# Substitutions in a nanobody against a Eubacteriales N-acetyltransferase

The target is an N-acetyltransferase from Eubacteriales, possibly a single domain of it: MKDIIYKNVPIITKRLCIKKITADELILIREETKYEEFYKMTCRPIFKMDKNELEEFYKNMIQKENTVIFSITRIEDGALIGKVSFNDYNPRNNSMELGYYIIPRYRKNGYMSEALTNLFNVLFGIIRINKIYAQTASFNAQSIGLLKKMNFKKDAILRDHHELDGKLYDEYIFSVLYKEWECFKS

The starting nanobody, numbered sequentially along its chain, is: QVQLQESGGGLVQPGGSLRLSCAASGYTSGGYLDNWVRQAPGEGREWVSGISSKKGRTYYADSVKGRFTIARDNVKNTLYLLMDSLKSDDTAVYYCARWVANTTSTQGELYWGQGTQVTVSS

In silico complex, binder last:
């Protein structure tokens, strides 16, 4: 499955190159990401790592059998815009979890929706995955907006699932199904 | 229209070095990415390295990082790949490719060279 997905990259869109991510690109994205952004992005513990520890961590992440990770690069100037991952492939259910990140200065240009539209053509159109789902904090208006723009439906609310600044917030689970994607693809 | 012509392939021993060249002719307006992509016998294509036309940002696949160097000579309009510490796994046809954004279409433009054979064998 993972090797078949990677045979479909690089994807060249109107403005973007989407390809298998490298450890160096993950490190560059991490260096562009403020610590408070991590707390908003994940409800999991965050551990400080030196550069060597981080490189090994990312190399191991890239090698995980149930995970594919893509870099998003702007063709015009070669800028690293961000990343998209599909994690926790479940072969029984034929499902994956979507993760994504855009470096803040590149946001609000439609880059992530452009990238996801093209990646969904591979995962739904070629691989025929049944379901893609994503988790996001209830306070993350930008992520919620993107998922709605991509026609995800809210499947669940996980109460008091995300701690931020001493307060507990709900997490939302959004999903999109193959049959839904098939109805609105173009 | 851009035309790309590779050269510099050949037979080398393991641990050896080789420099590939890709001469570009024709005009590309705006920004683009120049790349090396390789294909081993019986395998799919593997992206190797890239360099942006603006700012000269370089990128390397994990499999070649520290051994390969991409460079471009803007005066000669030529892309290079310097390959050091070659291994048998590096045996492949190496293609240069130019990826260009297309502001009038929903797809980018892809230009490919014809390829040059690199064989690493004792």
């Amino acid at each position: 499955m993972k090797d078949i997905i990677y045979k479909n990259v690089p994807i060249i869109t109107k403005r973007l190159c989407i390809k298998k991510i490298t450890a160096d690109e993950l490190i560059l994205i991490r260096e562009e990401t403020k610590y408070e952004e991590f707390y908003k992005m994940t409800c999991r513990p965050i551990f400080k790592m030196d550069k060597n520890e981080l490189e090994e961590f990312y190399k191991n992440m890239i090698q995980k059998e149930n995970t594919v990770i893509f870099s998003i690069t702007r063709i015009e100037d070669g800028a690293l815009i961000g990343k998209v991952s599909f994690n926790d492939y479940n072969p029984r259910n034929n499902s994956m979890e979507l993760g994504y990140y855009i470096i803040p200065r590149y946001r609000k240009n439609g880059y992530m929706s452009e990238a996801l539209t093209n990646l969904f053509n591979v995962l739904f159109g070629i691989i025929r995955i049944n379901k893609i789902y994503a988790q996001t904090a209830s306070f993350n208006a930008q992520s919620i907006g993107l998922l709605k723009k991509m026609n995800f439906k809210k499947d669940a609310i996980l109460r008091d699932h995300h701690e931020l600044d001493g307060k507990l917030y709900d997490e939302y689970i959004f999903s999109v199904l193959y049959k839904e994607w098939e109805c609105f693809k173009s | 229209q851009v035309q790309l012509q590779e050269s510099g392939g050949g037979l080398v021993q393991p641990g050896g070095s080789l420099r590939l060249s890709c001469a570009a002719s024709g005009y590309t307006s705006g920004g683009y990415l120049d790349n090396w992509v390789r294909q081993a016998p019986g395998e799919g294509r593997e992206w190797v390295s890239g360099i942006s036309s603006k700012k000269g940002r370089t990128y390397y696949a994990d499999s070649v990082k520290g051994r390969f160097t991409i460079a471009r000579d803007n005066v000669k309009n030529t892309l290079y790949l310097l390959m050091d510490s070659l291994k048998s796994d590096d045996t492949a046809v190496y293609y240069c490719a130019r990826w260009v954004a297309n502001t009038t279409s929903t797809q980018g433009e892809l230009y490919w060279g014809q390829g040059t054979q690199v064989t690493v064998s004792s």

Every structure and binding outcome here is a computed prediction, with no measured affinity behind it.

Mutant 1. Changing the binder's tryptophan 99 to alanine, in CDR3, makes it far more likely to bind, by the model. The starting design cannot be placed reliably on the target, whereas the mutant settles with Ala99 against the target's Ile12 and Ile75. A methyl group suits these nonpolar neighbours, and the much larger indole ring probably leaves too little room for the surfaces to meet. This mutant becomes the running best.

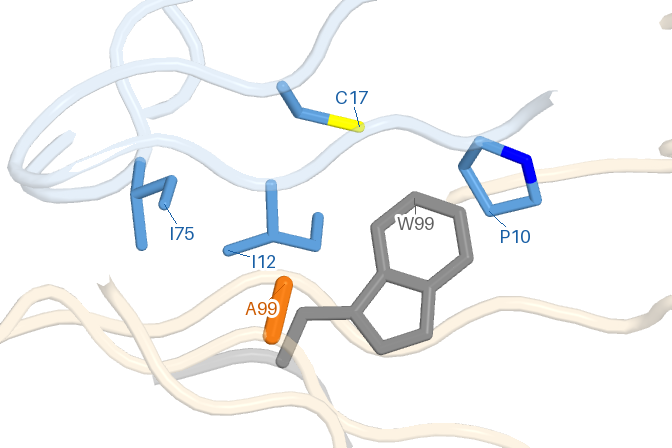
Tryptophan 99 to alanine, with the old side chain in gray, the new one in orange and the target's Pro10, Ile12, Cys17 and Ile75 in blue. These views use one predicted model apiece and draw its polar contacts as dashes; some don't hold up in repeat predictions, and the text doesn't count them.

Mutant 2. The substitution of glycine 31 to valine, in CDR1, leaves the binder far less likely to bind, by the model. The backbone of Gly31 hydrogen-bonds to the target's Glu76, but with valine no dependable binding arrangement emerges. Glycine can adopt backbone angles that a branched residue resists, so the loop may lose a shape it needs. Gly31 stays.

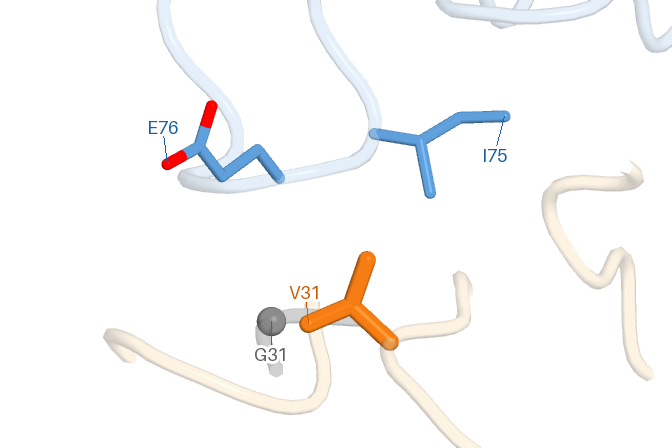
Glycine 31 to valine, beside the target's Ile75 and Glu76.

Mutant 3. With leucine 110 to valine, in CDR3, the model rates binding as less likely. Both side chains rest against the target's Ile12, but elsewhere the binder's Arg57 loses its salt bridge to the target's Asp77. Valine is shorter, and keeping it against the target may shift the binder enough to disturb another loop. Leu110 is kept.

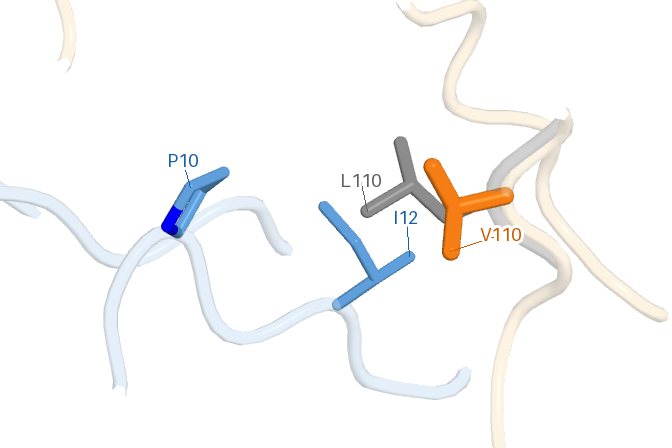
Leucine 110 to valine, with the target's Pro10 and Ile12.

Mutant 4. Taking alanine 99 to leucine, in CDR3, gives a mutant predicted to be much less likely to bind. Alanine's fit against the target's Ile12 and Ile75 gives way to an uncertain placement of the whole binder. Leucine is chemically suited to such neighbours, so size is the probable obstacle, as with tryptophan. The running best keeps Ala99.

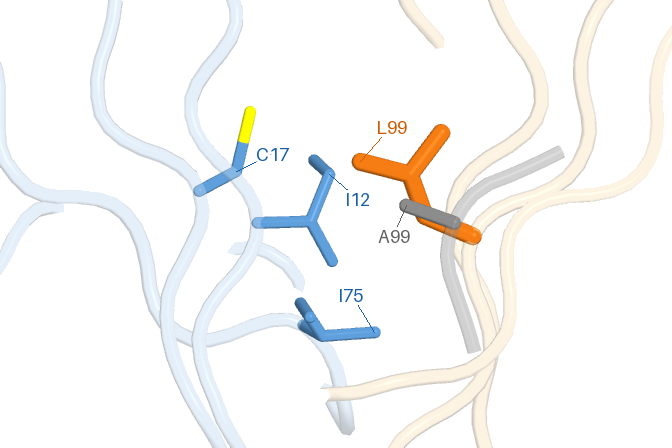
Alanine 99 to leucine, near the target's Ile12, Cys17 and Ile75.

Mutant 5. After leucine 33 to methionine, in CDR1, the binder is about as likely to bind as the running best, by the model. Leucine lies against the target's Cys17 and Ile75, and methionine against its Ile75 and Gly78. The binder's Ser52 also gains packing against the target's Asp77, and the binder's Tyr59 a hydrogen bond to the backbone of the target's Leu80. These additions bring no clear benefit, and Leu33 remains.

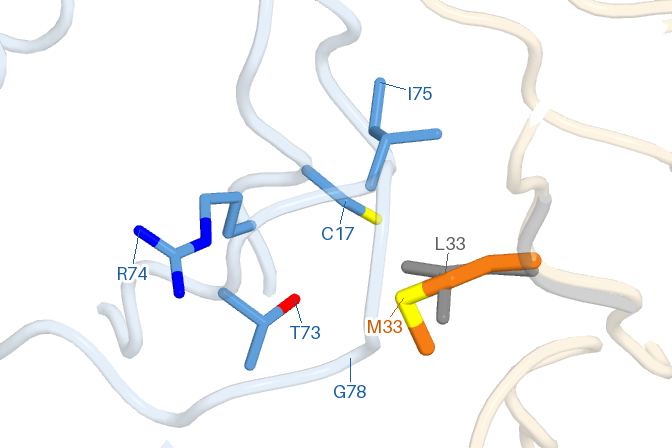
Leucine 33 to methionine, among the target's Cys17, Thr73, Arg74, Ile75 and Gly78.

Mutant 6. Changing glutamine 107 to threonine, in CDR3, leaves the predicted likelihood of binding essentially unchanged. Either residue only grazes the target's Thr13 and Lys14, which suggests that neither polar side chain contributes much to the interface. The substitution is not carried forward.

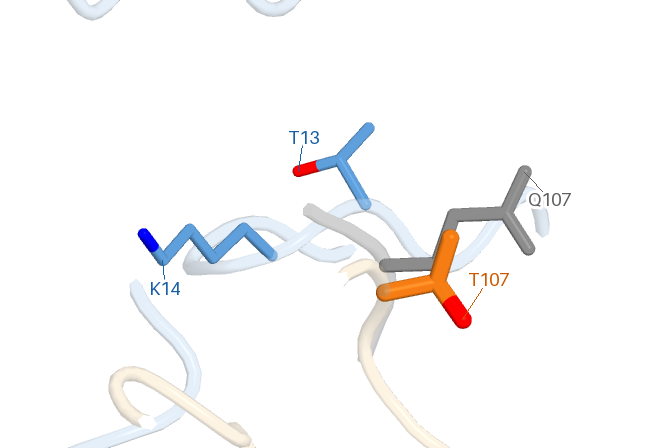
Glutamine 107 to threonine, with the target's Thr13 and Lys14.

Mutant 7. The substitution of asparagine 102 to serine, in CDR3, makes the binder more likely to bind, by the model. Before and after, this residue's backbone hydrogen-bonds to the backbone of the target's Lys14, so the contacts do not explain the gain. The smaller serine may simply fit the loop's bound shape better. This mutant, carrying Ala99 and Ser102, becomes the running best.

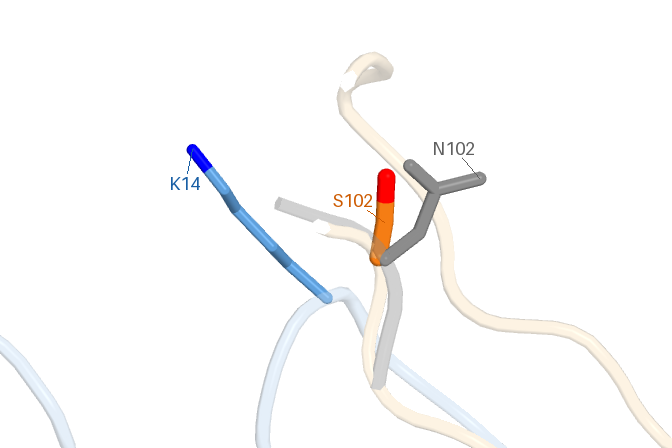
Asparagine 102 to serine, next to the target's Lys14.

Mutant 8. With leucine 33 to tryptophan, in CDR1, binding is predicted to be less likely. Tryptophan keeps leucine's contacts with the target's Cys17 and Ile75 and also reaches its Gly78. Since methionine is tolerated here, the site seems to accept a medium-sized nonpolar chain more readily than a broad, rigid ring, even one that touches more of the target. Leu33 is retained.

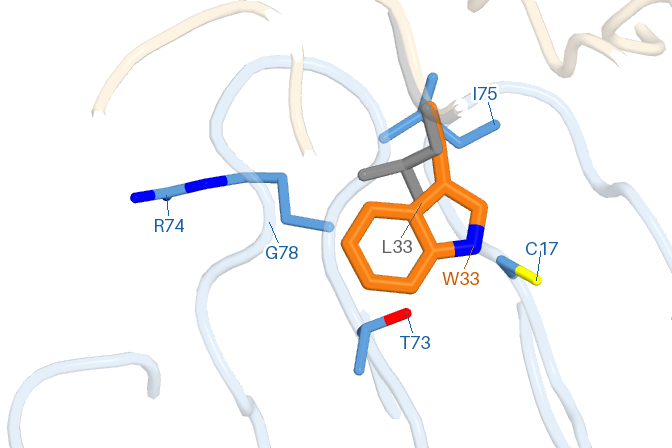
Leucine 33 to tryptophan, among the target's Cys17, Thr73, Arg74, Ile75 and Gly78.

Mutant 9. Changing glycine 108 to alanine, in CDR3, produces a mutant far less likely to bind, by the model. The main-chain hydrogen bond with the target's Thr13 survives, alanine adds a contact with the target's Lys14, and the binder's Lys54 gains packing against the target's Glu76. Nothing in these contacts accounts for the drop. Even a methyl group may strain the loop where the two backbones run close together. Gly108 stays.

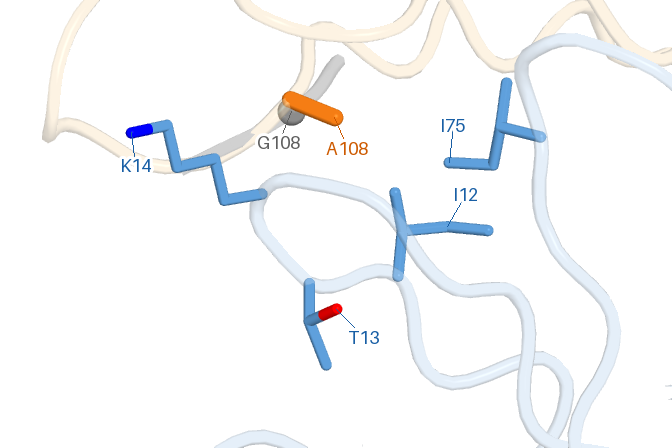
Glycine 108 to alanine, with the target's Ile12, Thr13, Lys14 and Ile75.

Mutant 10. Taking the binder's glycine 108 to tryptophan makes predicted binding far less likely. Where glycine pairs with the backbone of the target's Thr13, the mutant yields no trustworthy complex at all. If space or backbone geometry already disfavors alanine, an indole ring would plausibly be harder still to accommodate. The running best is unchanged.

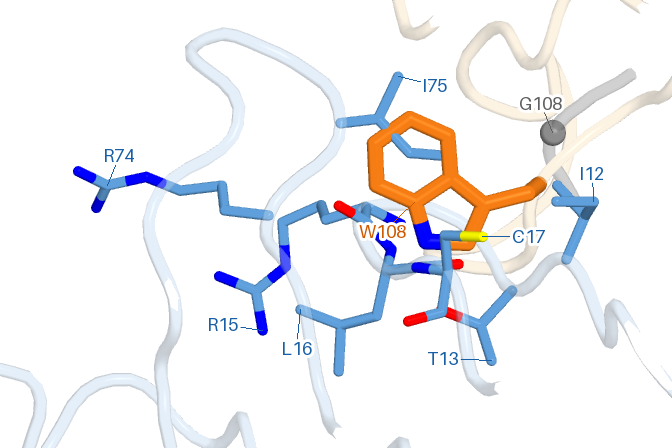
Glycine 108 to tryptophan, overlaid on the earlier design's pose, with target residues including Ile12, Thr13, Arg15 and Ile75.

Mutant 11. After arginine 57 to glutamine, in CDR2, the binder is less likely to bind, by the model. Arginine forms a salt bridge with the target's Asp77, hydrogen-bonds to that residue's backbone and lies along the target's Gly78 and Ala79. Glutamine makes no lasting contact. Being shorter and neutral, it presumably lacks both the reach and the charge that this acidic loop rewards. Arg57 is kept.

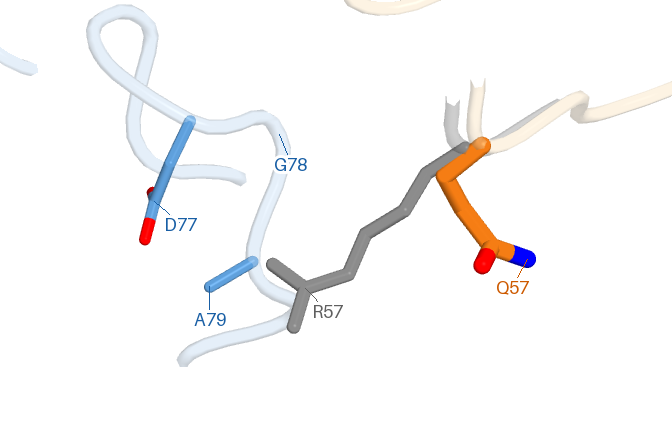
Arginine 57 to glutamine, beside the target's Asp77, Gly78 and Ala79.

Mutant 12. For lysine 54 to glycine, in CDR2, the model finds binding less likely. Lysine's salt bridge to the target's Glu76 disappears, and glycine offers no stable contact in its place. The binder's Gly31 also loses its hydrogen bond to that glutamate, and the binder's Arg57 loses its hydrogen bond and salt bridge with the target's Asp77. Lys54 therefore seems to steady a wider polar network, and it remains in the running best.

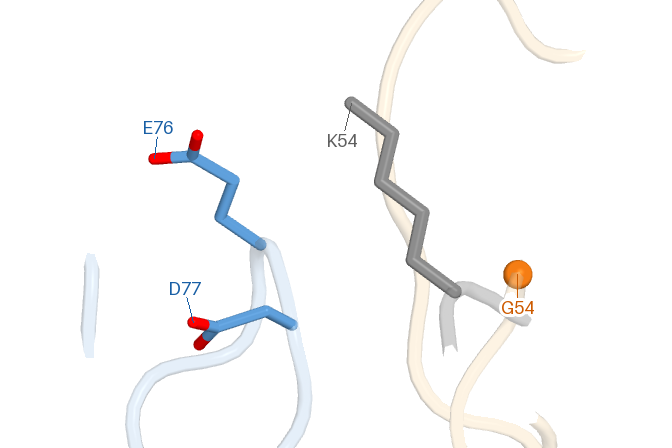
Lysine 54 to glycine, with the target's Glu76 and Asp77.

Mutant 13. Changing arginine 57 to lysine, in CDR2, lowers the predicted likelihood of binding. Arginine's hold on the target's Asp77, Gly78 and Ala79 is replaced by a light brush against its Gly78 and Leu80. Positive charge alone is apparently insufficient. Together with the glutamine result, this points to arginine's flat guanidinium group, which can pair with a carboxylate while donating a hydrogen bond to the backbone. Arg57 stays.

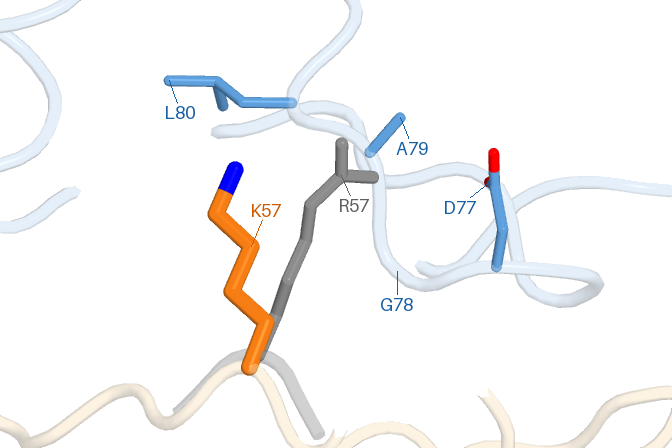
Arginine 57 to lysine, near the target's Asp77, Gly78, Ala79 and Leu80.

Mutant 14. With glycine 108 to aspartate, in CDR3, the mutant is far less likely to bind, by the model. Glycine's backbone pairing with the target's Thr13 gives way to a binder with no well-defined position. Small, aromatic and charged replacements all fare badly here, which suggests that the difficulty lies in having a side chain at all. Gly108 is retained.

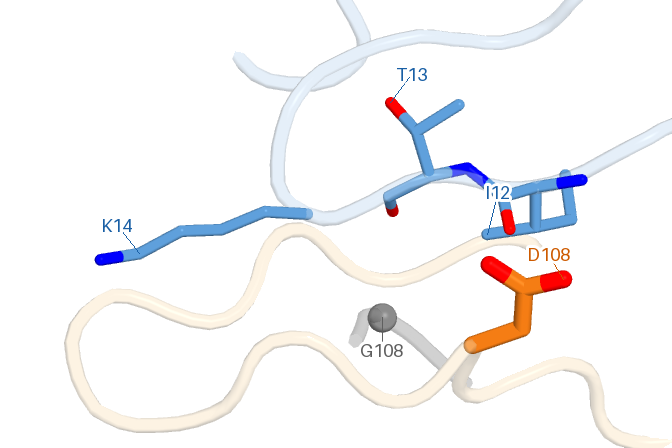
Glycine 108 to aspartate, overlaid on the earlier design's pose, with the target's Ile12, Thr13 and Lys14.

Mutant 15. The substitution of leucine 110 to aspartate, in CDR3, makes binding much less likely in the model. Aspartate still meets the target's Ile12, but the binder's Arg57 loses both its salt bridge and its hydrogen bond to the target's Asp77. A carboxylate pressed against a hydrocarbon gives up water without gaining a polar partner, which may be why aspartate costs more than the similarly short valine. Leu110 remains.

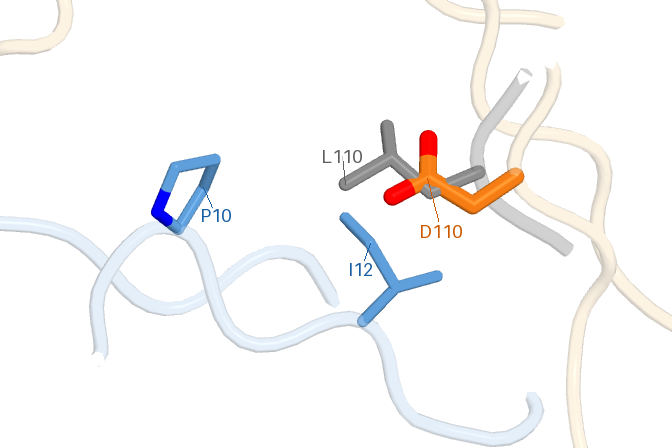
Leucine 110 to aspartate, beside the target's Pro10 and Ile12.

Mutant 16. Taking glycine 31 to tryptophan, in CDR1, leaves the binder far less likely to bind, by the model. In the running best, this glycine's backbone bonds to the target's Glu76, while the mutant has no convincing docked arrangement. As with valine, either crowding or a changed loop shape could be responsible. The substitution is dropped.

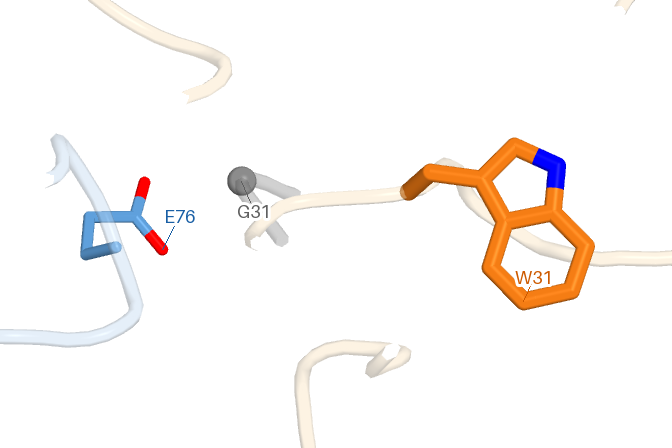
Glycine 31 to tryptophan, overlaid on the earlier design's pose, with the target's Glu76.

Mutant 17. Changing glycine 31 to serine, in CDR1, gives a mutant that the model considers far less likely to bind. In place of glycine's backbone hydrogen bond to the target's Glu76, serine bonds to that residue's backbone and nestles against it. These reasonable-looking contacts leave the loss unexplained. With serine, valine and tryptophan all disfavored, a need for glycine's flexibility or tiny size is a plausible reading. Gly31 stays.

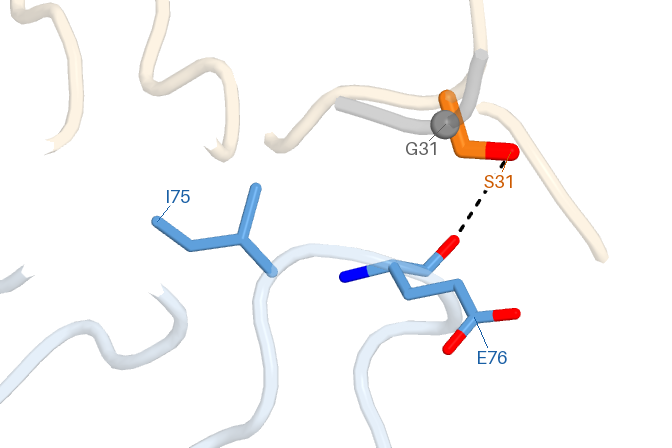
Glycine 31 to serine, near the target's Ile75 and Glu76.

The best design overall is mutant 7, which combines tryptophan 99 to alanine with asparagine 102 to serine. It has a confidently predicted interface and is far more likely to bind than the starting design, by the model.

Its sequence is: QVQLQESGGGLVQPGGSLRLSCAASGYTSGGYLDNWVRQAPGEGREWVSGISSKKGRTYYADSVKGRFTIARDNVKNTLYLLMDSLKSDDTAVYYCARAVASTTSTQGELYWGQGTQVTVSS

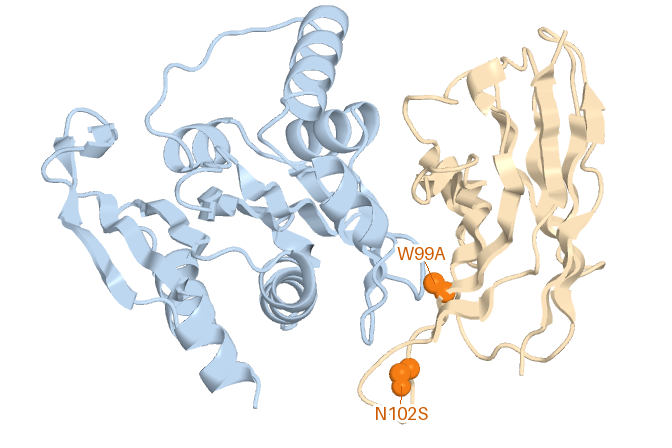
The whole final complex, with the target in pale blue, the binder in pale orange and the side chains that differ from the start, Ala99 and Ser102, as orange spheres.

Against this target, the predictions favor nonpolar side chains of well-matched size on the patch formed by its Ile12, Cys17 and Ile75. Binder position 99 does far better with alanine than with leucine or tryptophan. Position 33 accepts leucine or methionine and does worse with tryptophan, while position 110 prefers leucine to valine and especially to aspartate.

Where the binder makes contact through its backbone, the predictions favor small residues: glycine at 31 against the target's Glu76, glycine at 108 against its Thr13, and serine over asparagine at 102 against its Lys14. Binder position 107 takes glutamine or threonine about equally well. The target's acidic Glu76 and Asp77 are best met by lysine at binder position 54 and specifically arginine at 57.

The modelled interface also includes the binder's Ser52, Tyr59 and Ala101, along with its framework residues Trp47, Asp62 and Lys65, the last forming a salt bridge with the target's Asp24. These positions are not varied, so their preferences remain unknown. The changes to avoid, by the model, are bulk at binder position 99, replacing either glycine at 31 or 108, a negative charge at 110, and losing the salt bridges made from 54 and 57.